The target is an HTH marR-type domain-containing protein from Streptomycetaceae.

Target sequence: MDQLAQAAALYYRNFAAVAAERDLTLMQGKMLGLLRRPMPMRSLADLLACDASNVTGIVDRLAARGLVRREADPSDRRVKRVILTEEGEETVRQIRSELMSNLTGLEGLGEEDRRSFQRLLGQVLPAVSV

Starting minibinder sequence: SKREKETVKRLASELAKAVDAIIRYKSGEITYEELEKRKDKLFEVYIELMKMGGNSRLIKILAELAFPAIM

This is the structural model for those sequences.
């Protein structure tokens, strides 16, 4: 538990720094990363654990920078979706590339190291390891 | 609930597979497209779990661990 929590905290610290290089807050960066496909506003609120007014504020700020846009869902026009623009996709690609390059030493990990990670997940999830 | 436990198991399984895919990608064993397909599978289970509305501390911890692998 503590090792996985420490790893996550280090990741988010690095993520926040990479996002800040592009004048993005952590939450703005997280929203961009969650847009792996067009996403309803409600889904983004759930994923970010924030209320609708906070999500609207984040979307408004990202849209003002040209990184996202809103559109009506083709299958249900009452649903609004958030989509990355071309500039938004490029920004996400840059963030992903920098985060991947910050993962050093992984090329040397073998199957035994990967099994050790699976065992650590079992320590976090004892009820689900059965 | 039983559905919640099953989805947590699926998330843990997909998270392990995504981490394995990241390692294989960095070592040159798989392509970027193969990596992204694995991340997409993790992303869909992550969305499913978060929509269940559980407030379990375990679920929140798993969600925070899953996001790095989704990026």
């Amino acid at each position: 538990m503590d090792q996985l929590a420490q790893a996550a905290a280090l990741y988010y610290r690095n993520f926040a720094a990479v996002a800040a290089e592009r004048d993005l807050t952590l939450m703005q960066g997280k929203m961009l990363g969650l847009l792996r496909r067009p996403m309803p506003m409600r889904s983004l609120a759930d994923l970010l654990a924030c209320d609708a007014s906070n999500v609207t504020g984040i979307v408004d700020r990202l849209a003002a920078r040209g990184l996202v846009r809103r559109e009506a869902d083709p299958s249900d026009r009452r649903v609004k979706r958030v989509i990355l623009t071309e500039e938004g996709e490029e920004t996400v690609r840059q963030i992903r590339s920098e985060l991947m390059s910050n993962l050093t030493g992984l090329e040397g990990l073998g199957e035994e190291d990967r099994r050790s990670f699976q065992r650590l997940l079992g320590q976090v999830l004892p009820a689900v390891s059965v | 609930s039983k559905r919640e436990k099953e989805t947590v198991k699926r998330l843990a399984s997909e998270l392990a597979k995504a981490v394995d895919a990241i390692i294989r990608y960095k070592s040159g064993e798989i392509t970027y497209e193969e990596l992204e397909k694995r991340k997409d599978k993790l992303f869909e289970v992550y969305i499913e779990l978060m929509k269940m509305g559980g407030n379990s501390r375990l679920i929140k911890i798993l969600a925070e661990l899953a996001f790095p692998a989704i990026m």

All structures and binding outcomes here are model predictions, so experiments might show something different.

How does a design with I to E at position 23, K to R at position 26 and E to S at position 64 compare with the starting binder?

Prediction: It closely matches the start, which remains the best design so far. Binder E23 trades contact with target L109 for a salt bridge to target R114, while R26 loses the hydrogen bonds to the target backbone and S64 loses the bridge to target K30. Gains and losses may cancel.

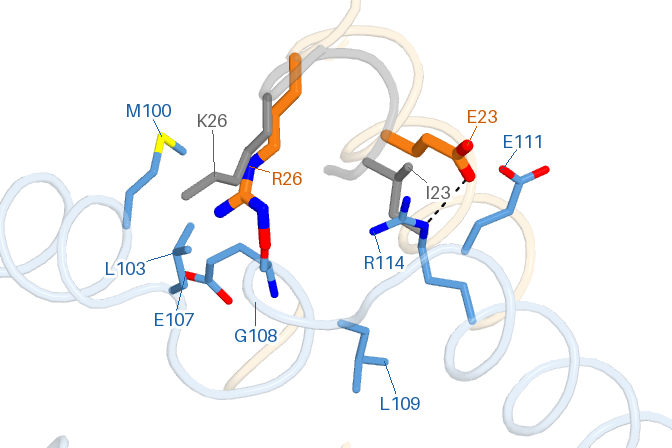
Binder K to R at position 26 and I to E at position 23 near target M100 and R114, with old side chains gray, new ones orange and target residues blue. Here and below, any dashes link polar atoms that lie close in one sampled model; only those that persist from model to model count as bonds in the text.

What do S to E at position 13, L to P at position 58 and E to D at position 64 mean for target engagement?

Prediction: Probably no change. Binder position 13 has no steady contact either way, and 58 moves from target L125 to V128. Position 64 again loses its bridge to target K30, which appears dispensable.

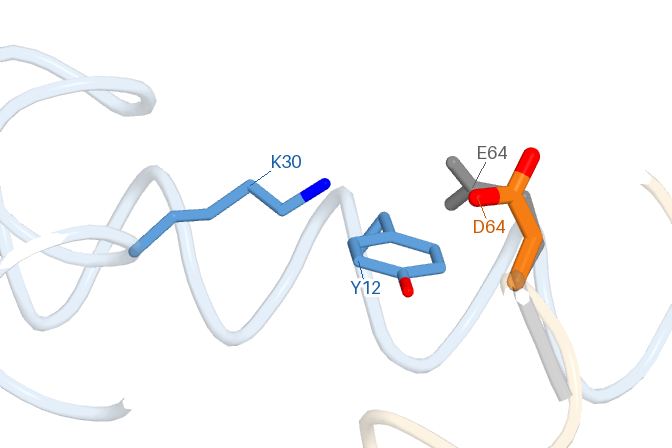
Binder E to D at position 64, with target Y12 and K30.

Is I to V at position 61 expected to increase affinity?

Prediction: No; no change is expected. The shorter binder side chain only grazes target M1, suggesting that isoleucine's contact there adds little.

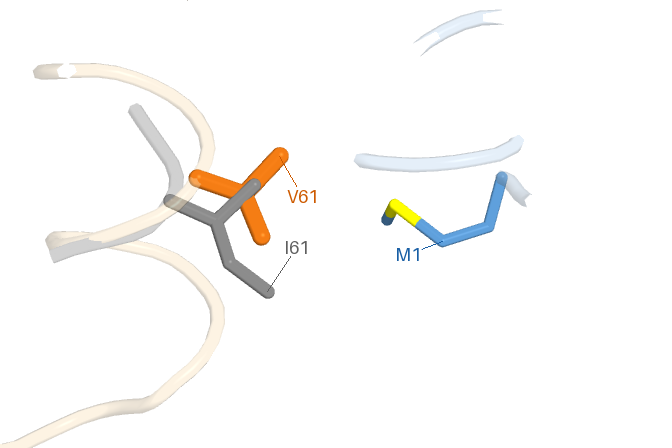
Binder I to V at position 61, with target M1.

How does a design with K to W at position 26, L to V at position 58 and M to D at position 71 compare with the best design so far?

Prediction: It falls far short. The binder cannot be placed reliably, so its new contacts are unknown. Losing K26's hydrogen bonds or putting a charge where M71 meets target F15 and L99 could each be costly.

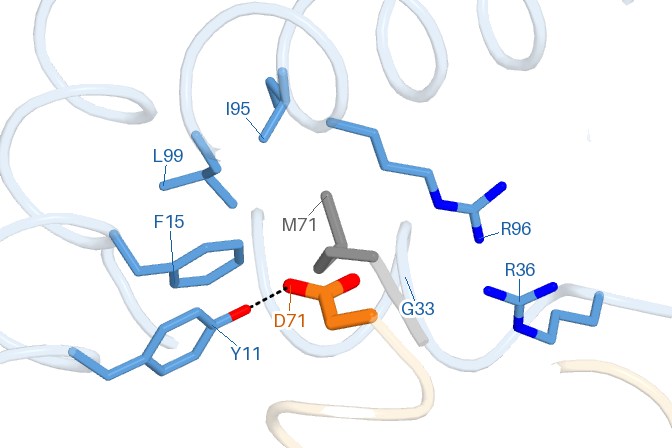
Binder M to D at position 71, with target F15, R96 and L99.

What happens to engagement with K to W at position 9, V to I at position 19 and Y to I at position 46?

Prediction: Probably no change. Binder position 9 switches from target V128 to G122, I19 keeps the contact with target F117, and I46 largely lets go of target L47.

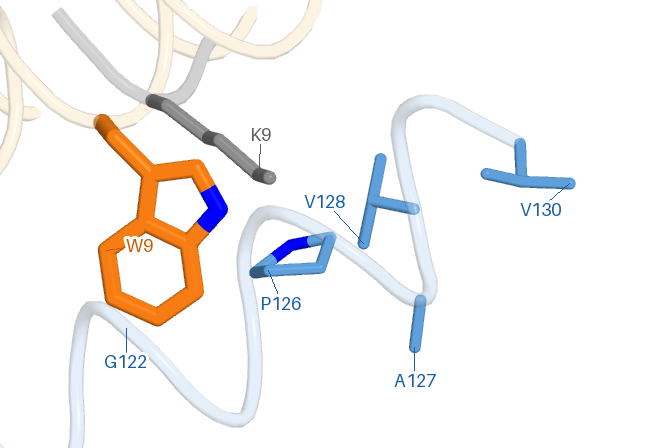
Binder K to W at position 9, with target G122 and V128.

Is M to R at position 71 expected to increase affinity?

Prediction: No; a decrease is expected. The binder's arginine still reaches target F15 but loses G33 and L99, and lies near the target's positive K30. Charge repulsion and poorer nonpolar packing are likely causes.

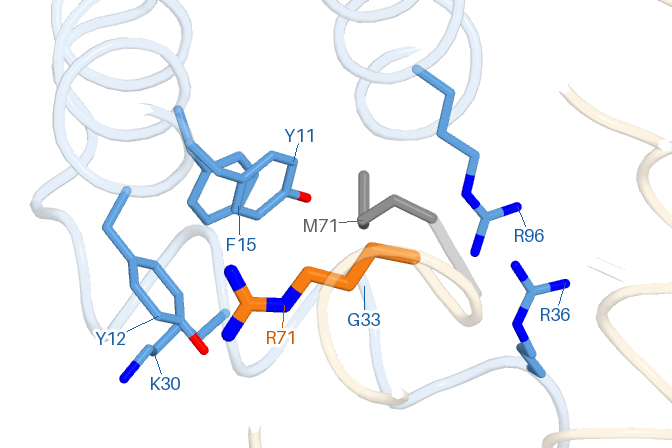
Binder M to R at position 71, with target F15, K30 and G33.

How does a design with K to P at position 2, E to L at position 4 and L to P at position 58 compare in affinity?

Prediction: It outperforms the start and becomes the best design so far. Binder P58, in the third helix, again moves from target L125 to V128, while positions 2 and 4 make no steady contact before or after. P58 also appears in an earlier design that gains nothing, so the contacts do not explain this result.

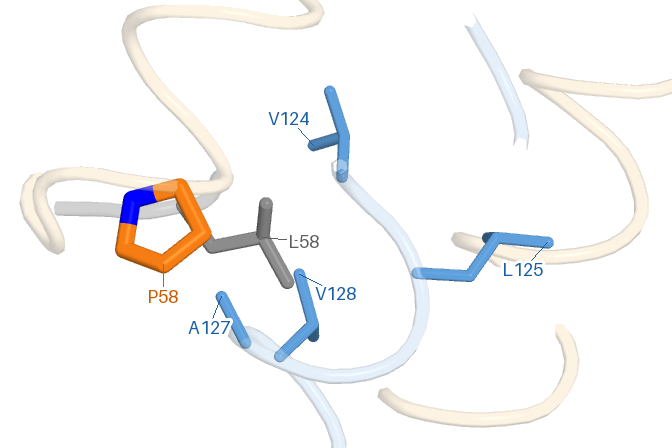
Binder L to P at position 58, with target L125 and V128.

What follows for engagement from K to F at position 51, F to Y at position 67 and P to K at position 68?

Prediction: Probably weaker engagement. Binder F51 settles against target S43, D46 and L47, and K68 adds target A8. Binder Y67 hydrogen bonds to the backbone of target K30 but leaves the target's Y12 and F15 rings, a loss that may outweigh the additions.

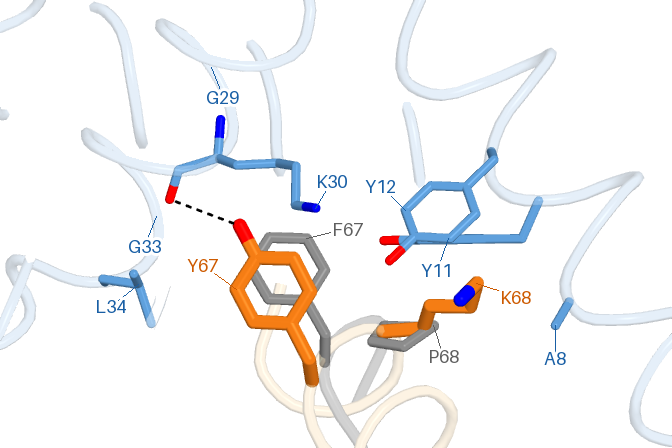
Binder F to Y at position 67 and P to K at position 68, with target Y11, Y12 and K30.

Is L to Y at position 35 expected to increase affinity?

Prediction: No; a decrease is expected. Tyrosine rests against target M100, which leucine only brushes, but binder F43 and Y46 lose target M39 and L47, respectively. The larger ring may unsettle the binder's second helix.

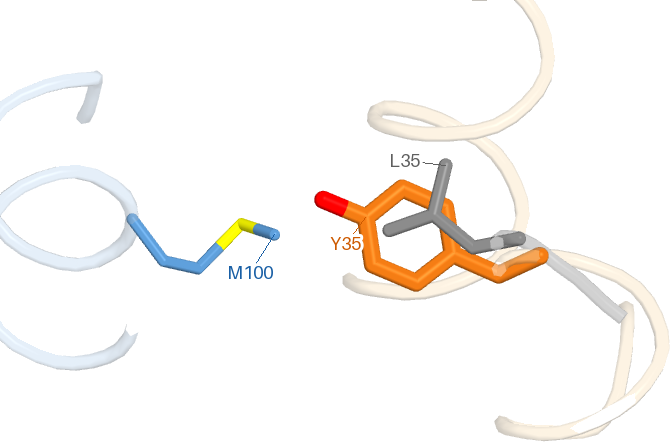
Binder L to Y at position 35, with target M100.

How does I to V at position 47 compare with the best design so far?

Prediction: It outperforms that design and is carried forward. Valine keeps target L47 and gives up M39, while binder F67 regains target Y11. A smaller side chain on the second helix may let the binder seat better.

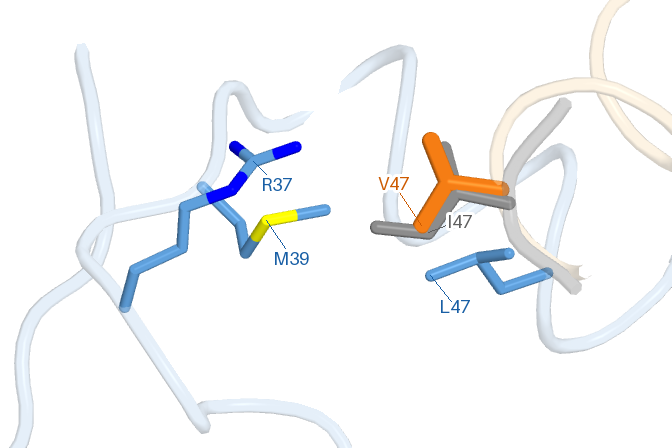
Binder I to V at position 47, with target M39 and L47.

What do A to I at position 12, Y to D at position 32 and E to D at position 64 do to engagement?

Prediction: Probably nothing overall. Binder I12 reaches target L121 as well as L125, D32 loses a faint contact with target R96, and D64 touches target Y12 without the former backbone hydrogen bond.

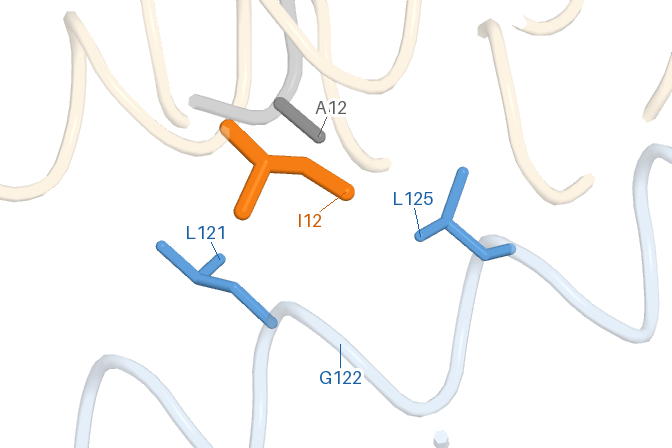
Binder A to I at position 12, with target L121 and L125.

Are R to V at position 24, E to F at position 64 and P to I at position 68 expected to increase affinity?

Prediction: No; a large decrease is expected. Binder V24 removes a like charge near target R114. F64 lies against target A8 and Y12 but loses the hydrogen bond to Y12, and binder I68 keeps only target Y11. Extra bulk may disturb the fit around these tyrosines, though no edit is isolated.

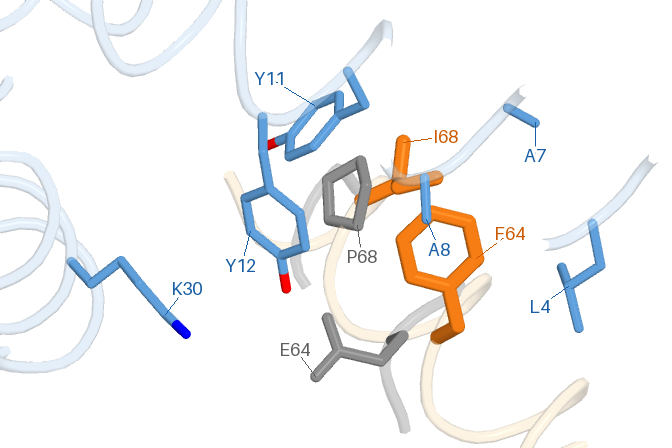
Binder E to F at position 64 and P to I at position 68, with target A8, Y11 and Y12.

How does a design with A to E at position 12, K to I at position 51 and M to G at position 71 compare in affinity?

Prediction: It falls short of the best design so far. Binder E12 still meets target L125, and position 51 stays marginal. G71 retains the backbone hydrogen bond to target R96 but has no side chain to meet target F15, G33 and I95, plausibly the main cost.

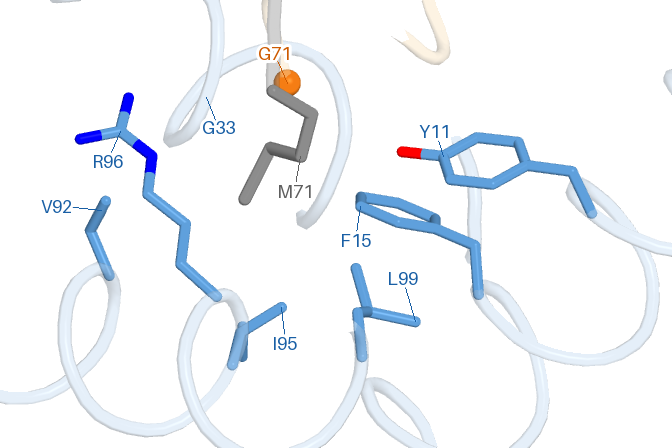
Binder M to G at position 71, with target F15, I95 and R96.

What is the consequence of E to D at position 44, E to L at position 64 and F to D at position 67?

Prediction: Probably much weaker engagement. Binder D44 preserves the salt bridge to target R37, and L64 exchanges a hydrogen bond for packing against target A8 and Y12. Binder D67 hydrogen bonds to target Y12 but abandons Y11, F15, K30 and L34, and the binder shifts. A small, charged group seems ill suited to this largely nonpolar patch.

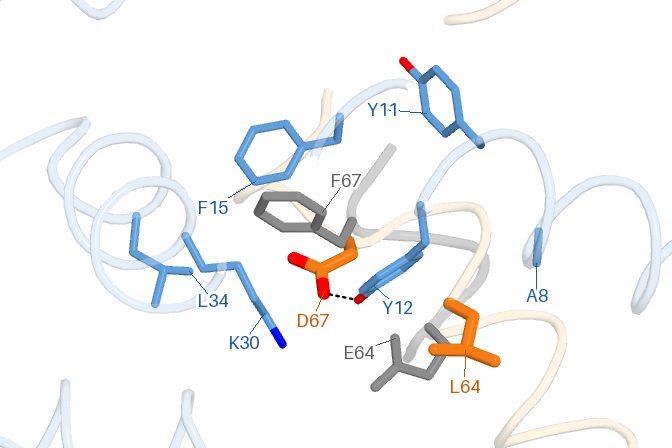
Binder F to D at position 67 and E to L at position 64, with target Y12, F15 and L34.

Are A to I at position 12, A to Q at position 16 and I to V at position 61 expected to increase affinity?

Prediction: Yes, an increase is expected, and all three edits are carried forward. On the binder's first helix, I12 extends from target L125 to P126, and Q16 hydrogen bonds with target Q118, which alanine scarcely reaches. V61 only skims target V128. Earlier designs with I12 or V61 gain nothing, which points to Q16 or the combination.

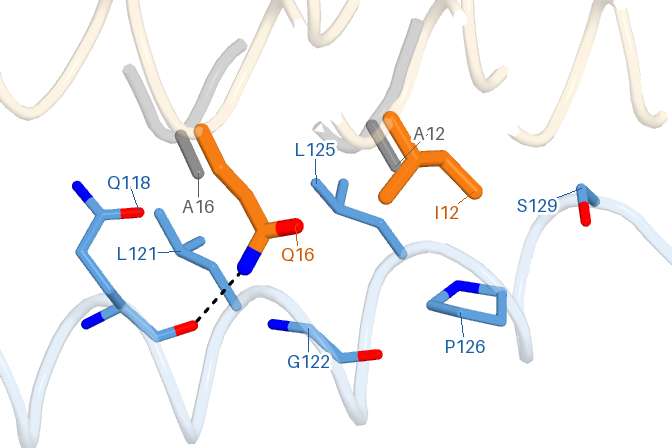
Binder A to Q at position 16 and A to I at position 12, with target Q118, L125 and P126.

How does K to N at position 26 compare with the best design so far?

Prediction: It falls short. The binder's lysine lies along target M100, L103 and L106, hydrogen bonds to the backbone of M100 and L103, and pairs with target E107. Asparagine, apparently too short, keeps only a faint contact with M100.

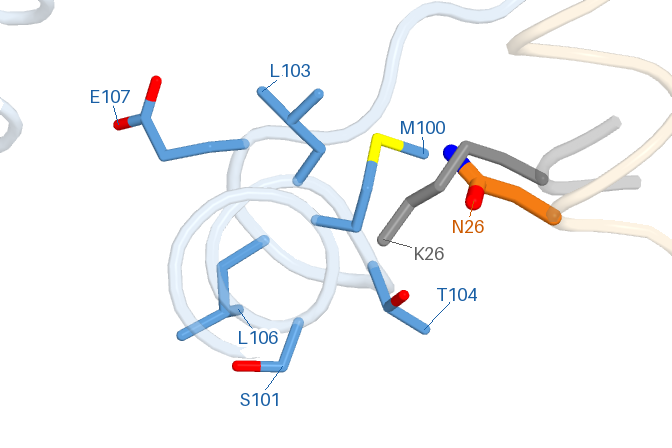
Binder K to N at position 26, with target M100, L103 and E107.

What does I to M at position 12 do to engagement?

Prediction: Probably no change, so I12 stays. Methionine meets target L121 in place of L125 and P126, suggesting that one nonpolar contact can substitute for another here.

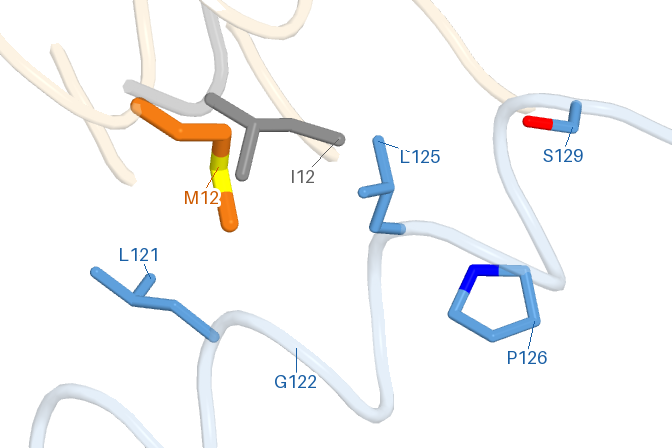
Binder I to M at position 12, with target L121, L125 and P126.

Are I to F at position 12, K to Y at position 39 and F to Y at position 43 expected to increase affinity?

Prediction: No; a large decrease is expected. Binder F12 loses target P126, and Y39 leans more fully on target R36. Binder Y43 hydrogen bonds to the backbone of target L34 but leaves target M39 and L47. Its hydroxyl may draw the ring off this nonpolar surface, though any of the edits could contribute.

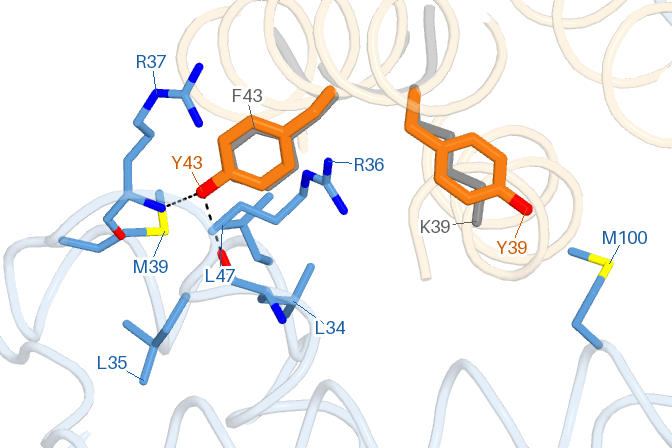
Binder F to Y at position 43 and K to Y at position 39, with target L34, R36, M39 and L47.

The best design overall carries P2, L4, I12, Q16, V47, P58 and V61. It has a confidently modelled interface and is predicted to bind far better than the start.

Final sequence: SPRLKETVKRLISELQKAVDAIIRYKSGEITYEELEKRKDKLFEVYVELMKMGGNSRPIKVLAELAFPAIM

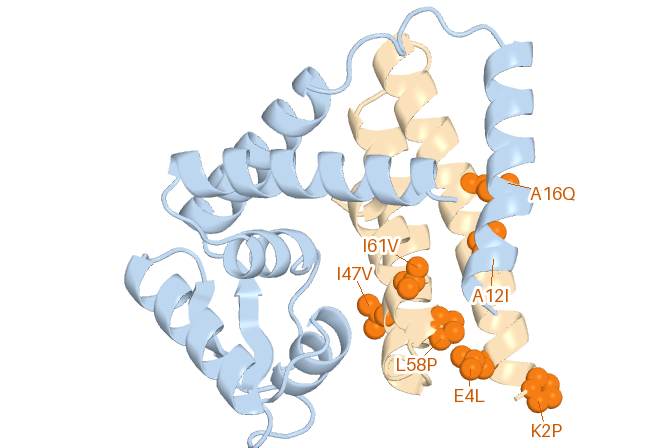
The final complex, with the target pale blue, the binder pale orange and side chains that differ from the start as orange spheres.

The predictions favor a binder whose third helix and tail supply nonpolar side chains: F67 and P68 against target Y11 and Y12, and M71 against target F15 and I95. Every design that replaces one of these fares worse, though only position 71 is tested alone. Position 64 tolerates glutamate, aspartate or serine, while bulky nonpolar residues there appear only in much poorer designs.

On the binder's first helix, the predictions favor a long, positive K26 for the target's M100 to E107 stretch, isoleucine or methionine at position 12, and Q16 for hydrogen bonding to target Q118. On the second, they favor F43 and a compact V47 against target L47, with acidic residues at binder positions 36, 40 and 44 facing target R36 and R37.

They argue against shortening binder K26, enlarging L35 to tyrosine or placing a charge at 67 or 71. They also suggest caution with tyrosine at 43 or 67, where a new hydrogen bond comes with lost nonpolar contacts and weaker predicted binding.